Designing a nanobody against a DUF4440 domain-containing protein

The target is a DUF4440 domain-containing protein from leotiomyceta, or possibly one domain of it.

Target sequence: MTSIIQNSSPVDVVKAFIACVRTKDVEHMRKMMHPKATACLIRENEPHFKPLAEAIDPLAKAEQELVEVSWDEVEHIDGEYATVWATWSMHWDGELHQLGSSSYSCWKSPLSGWIILTMSDVARPPNDTVRV

Starting nanobody, numbered sequentially along the chain: EVQLVESGGGVVQPGGSLRLSCVASRIIDSLKVMAWYRQTPGNQRDWLATILVDDYTLYADSVKGRFTVSRDNAKNTVYLQMNSLRPEDTALYYCRDDVRGYWGQGTLVTVSS

Backbone model:
Amino acid sequence: MTSIIQNSSPVDVVKAFIACVRTKDVEHMRKMMHPKATACLIRENEPHFKPLAEAIDPLAKAEQELVEVSWDEVEHIDGEYATVWATWSMHWDGELHQLGSSSYSCWKSPLSGWIILTMSDVARPPNDTVRV
Amino acid sequence: EVQLVESGGGVVQPGGSLRLSCVASRIIDSLKVMAWYRQTPGNQRDWLATILVDDYTLYADSVKGRFTVSRDNAKNTVYLQMNSLRPEDTALYYCRDDVRGYWGQGTLVTVSS
Repeated sequence: MTSIIQNSSPVDVVKAFIACVRTKDVEHMRKMMHPKATACLIRENEPHFKPLAEAIDPLAKAEQELVEVSWDEVEHIDGEYATVWATWSMHWDGELHQLGSSSYSCWKSPLSGWIILTMSDVARPPNDTVRV
Repeated sequence: EVQLVESGGGVVQPGGSLRLSCVASRIIDSLKVMAWYRQTPGNQRDWLATILVDDYTLYADSVKGRFTVSRDNAKNTVYLQMNSLRPEDTALYYCRDDVRGYWGQGTLVTVSS
């Protein structure tokens, strides 16, 4: 917990969560999510369900430079509940690996401010089909 | 319609510098993930550098420390500053919009004495 996270908006929390990928700071990512947070990852037209912690835990051991960045975020807030849509890219060792979109649900914790409850996404290879 | 136009290529001596520009057409309303590649005859295009939407930059080992990618969103333009140029940097240089899959036509850089 590096800053005054309690004043962050839901979209700021999601962007910070995504930004932790490049530092592989799984400990900080866990503080931005509920302990029971869940993920649904759509890959090759199949949904894969797991605890969000299991989706992020491999980052700590990854040897590659991993960089995820997001844009065109849309947030909707209703009291203690919010959703955040984001479009993103993932680079491995400097090369574009995946493009996708994510949907996050968030809850305003009295103790922590906004934290992530669920994440789902879809990922696809880059639009360029062949490197020439 | 042409989506990306590279410019700034030319002939330069070893050790020299050159700045390439890539202007995106108005079809591309904002720059997200923009990259530079280069290609020599008979070879695949080699990735060189990428600039992400948050200005984070990525470089291939072969150019790290010598090349700098940057952008000016107001001009819808991406730049590649190339310093300490070597004869092996001679190539056709391409700009790419990695999100949309668009390539420019390329600009030629020749490094020779």

Every structure and effect on binding described here comes from computational prediction, with nothing measured.

What does Leu58Asn, in the binder's CDR2, do to the starting design? The predicted effect is strongly positive. Leucine rests against the target's His91 and Gly94, whereas asparagine keeps the Gly94 contact and hydrogen-bonds to Glu65. The binder's Trp47 and Thr50 also gain hydrogen bonds to the Gly94 backbone, so the replacement may help the whole region settle against this target loop. The variant becomes the parent sequence, on which further steps build.

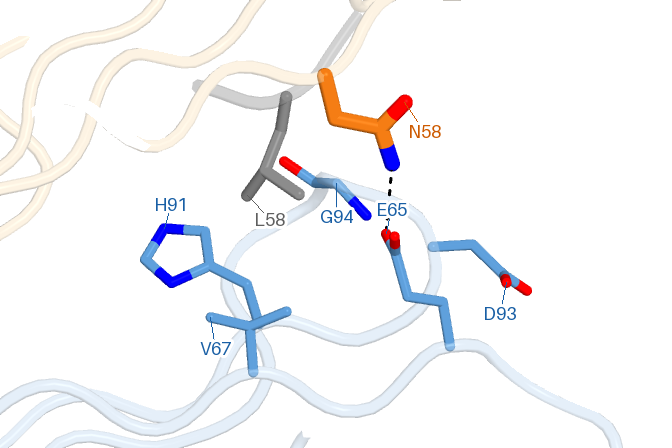
Leu58Asn is shown with target Glu65, His91 and Gly94, with the old side chain in gray, the new one in orange and target residues in blue. Here and below, any dashes link polar atoms that lie close in one sampled model; the text goes by what most predictions agree on, which may be fewer bonds.

How does Lys32His/Gly101Gln, spanning CDR1 and CDR3, compare with this parent? Computed binding goes down. Histidine keeps lysine's contact with target Trp71 and adds a hydrogen bond to it. Glutamine trades glycine's backbone hydrogen bond with target Thr129 for one to the Asn127 backbone, which the binder's Arg96 lets go. These contacts offer no clear explanation, and neither replacement can be blamed alone. Both are dropped.

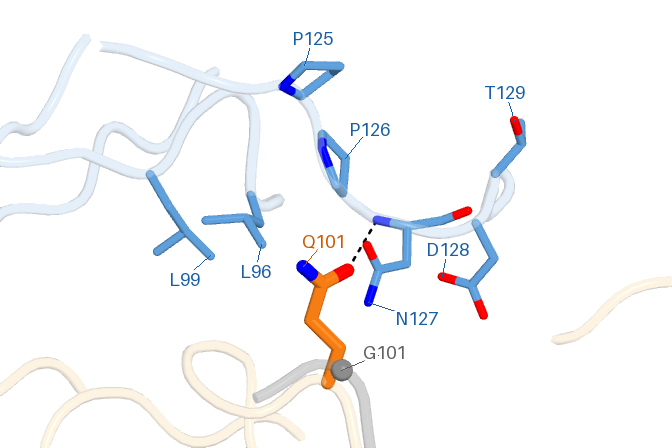
Gly101Gln is shown near target Pro126, Asn127 and Thr129.

What happens with Arg96Tyr in CDR3? It is predicted to be very harmful. In the parent, arginine forms a salt bridge with target Asp128 and a hydrogen bond to the Asn127 backbone. The variant has no reliable placement on the target, perhaps because a rigid, neutral ring cannot stand in for a flexible, positive side chain. Arginine stays.

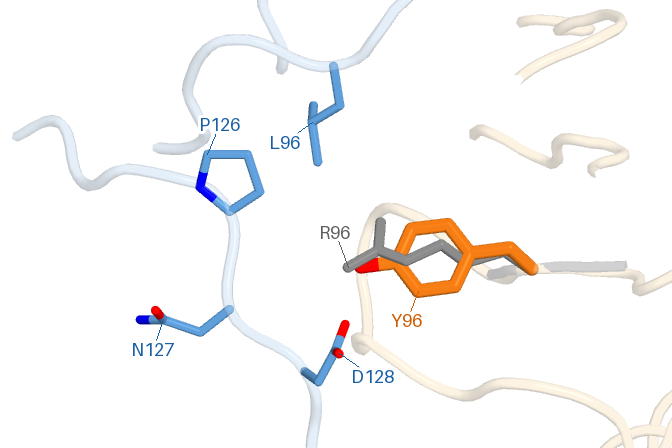
Arg96Tyr, laid onto the earlier design's pose, is shown with target Asn127 and Asp128.

And Arg96Lys, at the same position? This step is predicted to be harmless, with no clear gain. Lysine retains the salt bridge to target Asp128, though not the hydrogen bond to Asn127. Together with the tyrosine result, this suggests that positive charge matters more than arginine's exact shape. The parent is kept.

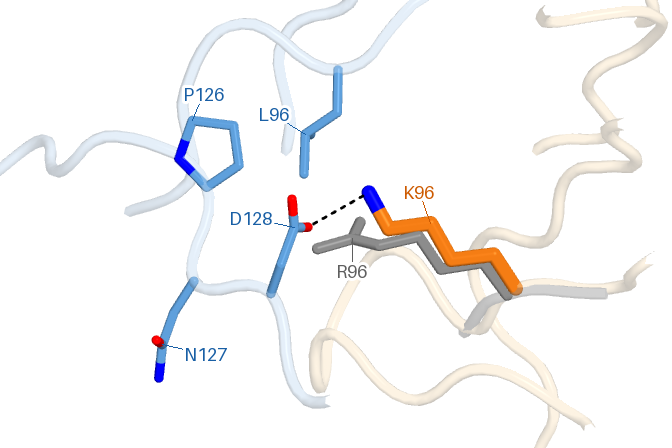
Arg96Lys is shown beside target Asn127 and Asp128.

Further along CDR3, what comes of Asp98Trp? The modelled interface deteriorates sharply. Aspartate hydrogen-bonds to the target's His91 and lies against Leu96, while the tryptophan variant yields no dependable complex. The large ring may both crowd the site and remove a useful polar link, and it is discarded.

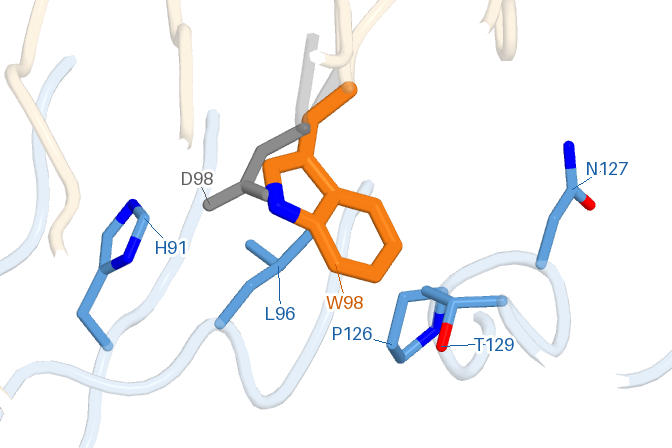
Asp98Trp is shown with target His91 and Leu96.

How does the binder respond to Thr50Tyr in CDR2? Computed binding falls a long way. Tyrosine touches the target's His91 and Gly94 but lacks threonine's hydrogen bond to the Gly94 backbone. The binder's Leu52 also loses target Val67 and His91, and its Tyr56 loses a hydrogen bond to Glu65. The added bulk seems to disturb its neighbours, so threonine remains.

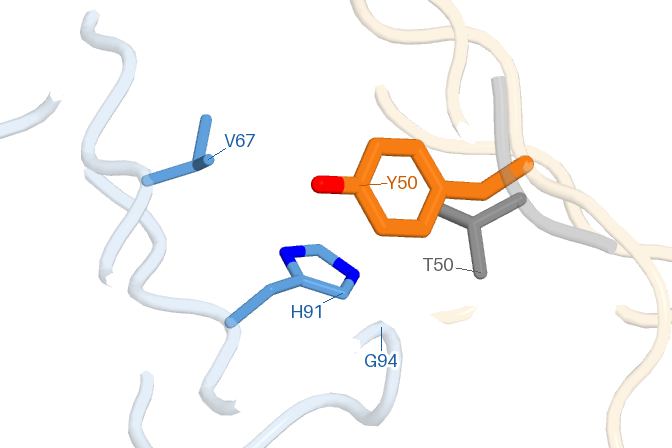
Thr50Tyr is shown with target Val67, His91 and Gly94.

What follows from Val33Ile/Gly101Thr, in CDR1 and CDR3? The predicted effect is strongly negative. In the parent, Val33 sits against target Trp71 and His91, and Gly101 bonds backbone to backbone with Thr129. No trustworthy arrangement emerges for the variant. Either larger side chain could cause crowding, but this step cannot tell them apart, and neither is kept.

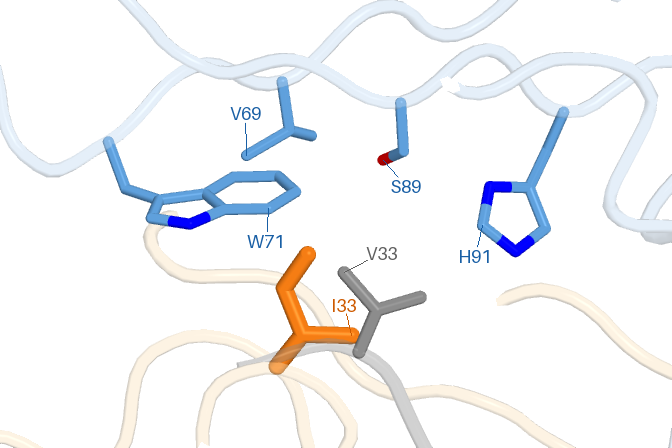
Val33Ile is shown near target Trp71 and His91.

What is the effect of Val99Gly in CDR3? Computed binding is essentially unchanged. Valine leans on the target's Trp71, whereas glycine only grazes Trp71 and Leu99. This suggests that valine's contact contributes little, or that shifts elsewhere make up for it. With no advantage, the replacement is set aside.

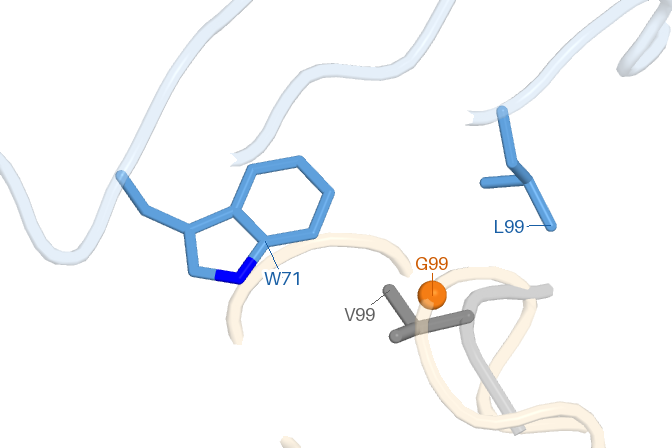
Val99Gly is shown with target Trp71 and Leu99.

How does Asp98Leu/Gly101Gln, both in CDR3, turn out? The pair is predicted to weaken binding greatly and is dropped. The variant cannot be placed with confidence. Leucine is close to aspartate in size but cannot make its hydrogen bond to target His91, a plausible cause, although the replacement of Gly101, the partner of target Thr129, may contribute too.

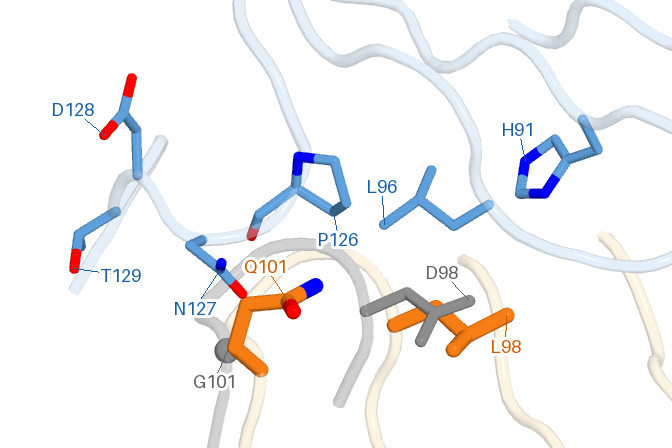
Asp98Leu/Gly101Gln is shown with target His91, Leu96, Asn127 and Thr129.

What about Asp98Lys by itself? The predicted effect is strongly negative, and again no credible complex forms. Lysine is longer than aspartate, opposite in charge and unable to accept a hydrogen bond from target His91. Taken with the tryptophan and leucine variants, it points to a need for a short acceptor here. Asp98 stays.

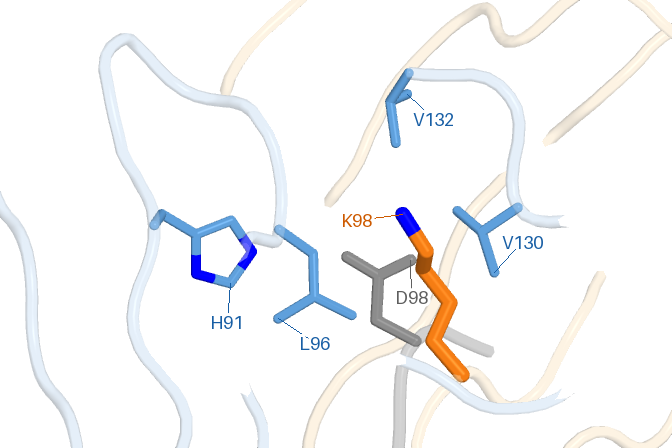
Asp98Lys is shown with target His91 and Leu96.

Where does Val53Ile/Gly101Gln, in CDR2 and CDR3, lead? The modelled interface improves. Valine touches target Val69, and the longer isoleucine reaches Trp71 as well. Glutamine gives up glycine's bond to target Thr129, but lies along Leu99, Pro126 and Asn127 and hydrogen-bonds to the Asn127 backbone. Broader packing may explain the gain. Since glutamine also appears in pairs that fare worse, and neither replacement is tested alone, the credit cannot be divided. Both enter the parent sequence.

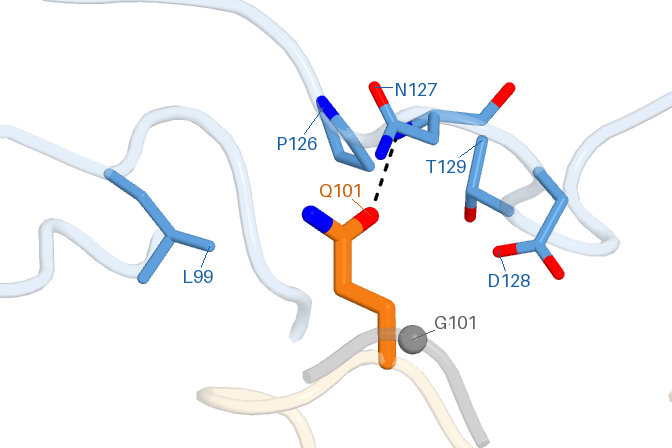
Gly101Gln is shown with target Leu99, Pro126, Asn127 and Thr129.

What does Tyr56Arg in CDR2 do to the updated parent? It is predicted to be very harmful. Tyrosine lies against target Val67 and Glu65 and hydrogen-bonds to the latter. Arginine forms a salt bridge with Glu65, but loses Val67 and brings its positive charge close to the target's Arg22. Repulsion and lost packing probably outweigh the new attraction, and tyrosine is retained.

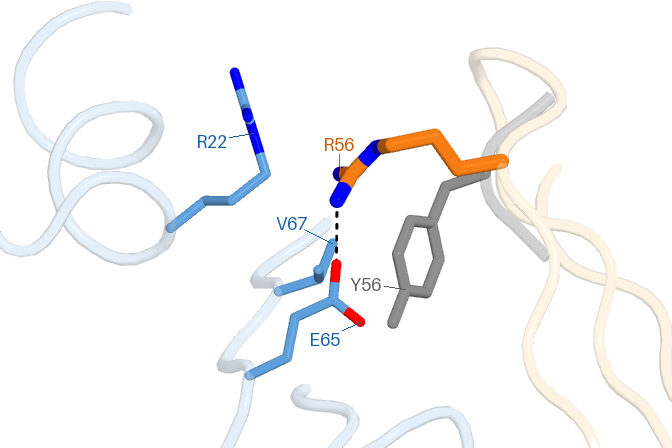
Tyr56Arg is shown with target Arg22, Glu65 and Val67, with the old binder laid onto the new pose.

How does the CDR2 combination Asp54Tyr/Tyr56Arg fare? Computed binding drops steeply, and the pair is discarded. No reliable pose is found for this variant, which gives up both the tyrosine at 56 and the acid that pairs with target Arg22. Because Tyr56Arg alone already has a large predicted cost, the step says little about Asp54Tyr itself.

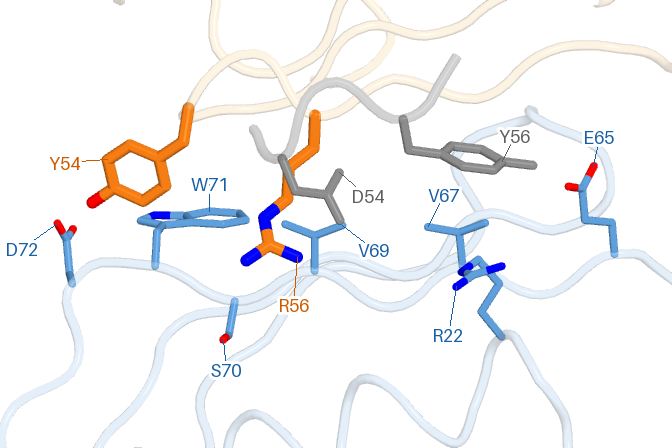
Asp54Tyr/Tyr56Arg is shown with target Arg22, Glu65 and Val67.

Back at position 58, what does Asn58Phe bring? The predicted effect is neutral, so asparagine stays. Phenylalanine cannot make asparagine's hydrogen bond to target Glu65, but it spreads across Glu65, Val67, His91, Asp93 and Gly94. That hydrogen bond is therefore apparently dispensable if broad packing takes its place. Both residues reach Glu65, which the original leucine does not.

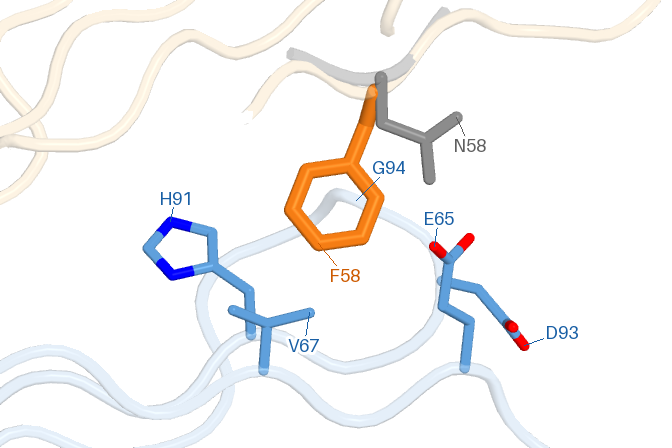
Asn58Phe is shown with target Glu65, Val67, His91, Asp93 and Gly94.

What happens when CDR2 takes Leu52Tyr? The replacement is predicted to strengthen binding and joins the parent sequence. Tyrosine meets the same target residues as leucine: Val67, Val69 and His91. The list of partners thus does not explain the gain, though a flat ring may cover this strand surface more fully. Nearby, the binder's Val33 shifts from target Trp71 to His91, and its Trp47 picks up Asp93.

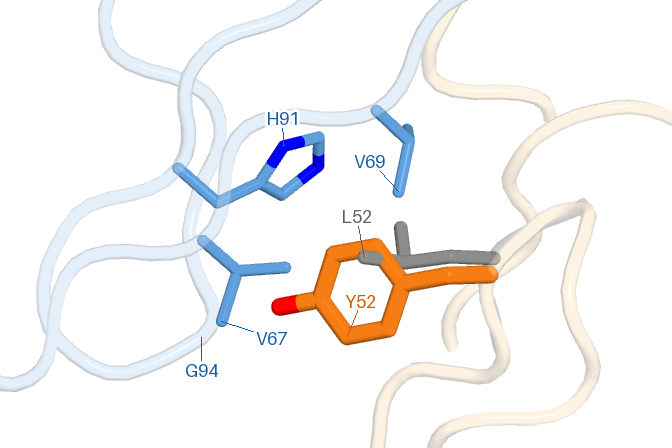
Leu52Tyr is shown with target Val67, Val69 and His91.

Next door in CDR2, what results from Ile53Gly/Asp54Ala? The modelled interface deteriorates severely, leaving no convincing complex. The pair removes both the hydrophobic side chain that covers target Val69 and Trp71 and the acid that forms a salt bridge with Arg22. Either loss could be responsible, as could a loop loosened by glycine. The parent keeps both residues.

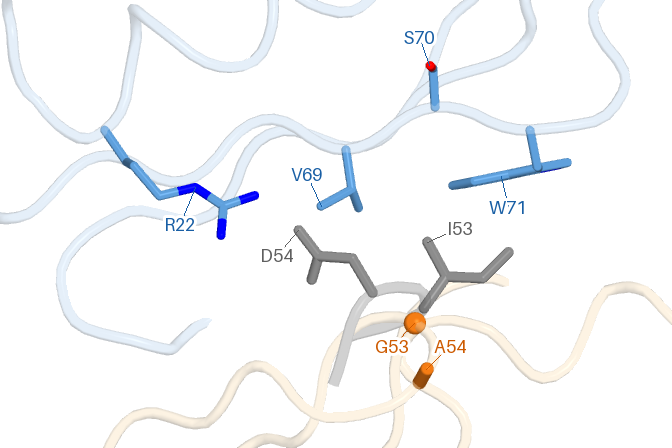
Ile53Gly/Asp54Ala, laid onto the earlier design's pose, is shown with target Arg22, Val69 and Trp71.

How does Tyr56Asp compare with the parent? Computed binding goes down, and the replacement is not kept. Aspartate forms a salt bridge with target Arg22 but loses tyrosine's contact with Val67 and its hydrogen bond to Glu65. With Arg22 and Glu65 on either side, each charge tried here has a like charge nearby. A neutral ring that also covers Val67 appears to suit the site better.

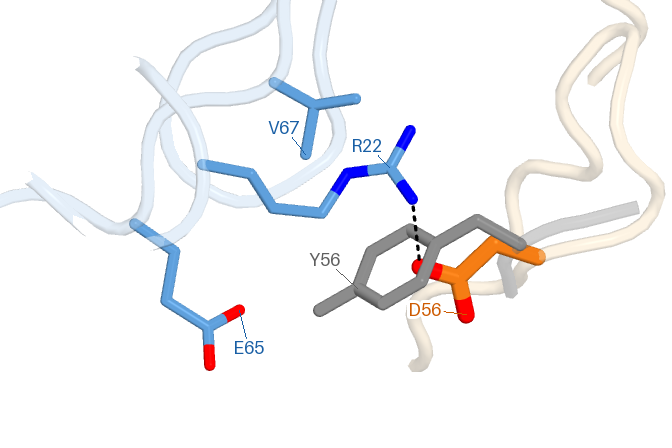
Tyr56Asp is shown with target Arg22, Glu65 and Val67.

The best design overall carries Leu52Tyr/Val53Ile/Leu58Asn/Gly101Gln. It is predicted to bind far better than the starting nanobody, and its interface is modelled with confidence.

Final sequence: EVQLVESGGGVVQPGGSLRLSCVASRIIDSLKVMAWYRQTPGNQRDWLATIYIDDYTNYADSVKGRFTVSRDNAKNTVYLQMNSLRPEDTALYYCRDDVRQYWGQGTLVTVSS

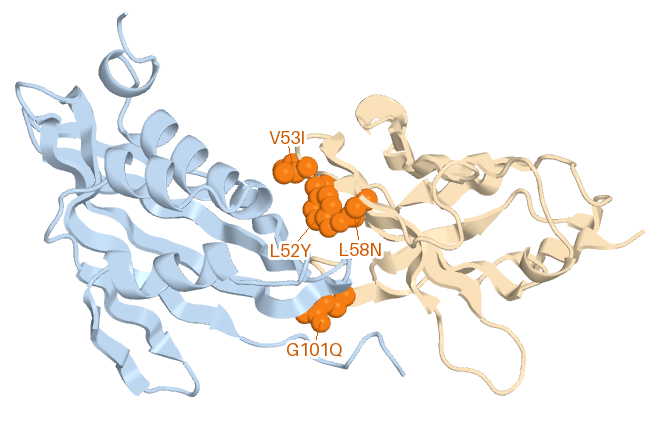
The whole final complex is shown with the target in pale blue, the binder in pale orange and the side chains that differ from the start as orange spheres.

What, then, does this target want from a binder? The predictions favor hydrophobic cover for its strand residues Val67, Val69, Trp71 and His91, supplied here by an aromatic ring at binder position 52 and isoleucine at 53, with Lys32 and Val33 alongside. Around that patch they favor tyrosine at 56, asparagine or phenylalanine at 58 to reach target Glu65, and a small threonine at 50 that, like Trp47, bonds to the target's Gly94 backbone. Asp54 pairs with target Arg22 and seems worth keeping, though it is never changed alone.

In CDR3, the predictions favor aspartate at 98, facing target His91, and arginine or lysine at 96, although Arg96 in the final model rests on target Val130 and no longer bridges to Asp128. Glutamine at 101 fits along target Pro126 and Asn127, with a predicted benefit only in company with Ile53, while position 99 tolerates losing its side chain. The predictions argue against tyrosine at 50 or 96, bulk or positive charge at 98, either charge at 56, and stripping 53 and 54 together. A new salt bridge is not enough to justify giving up a ring that already fits.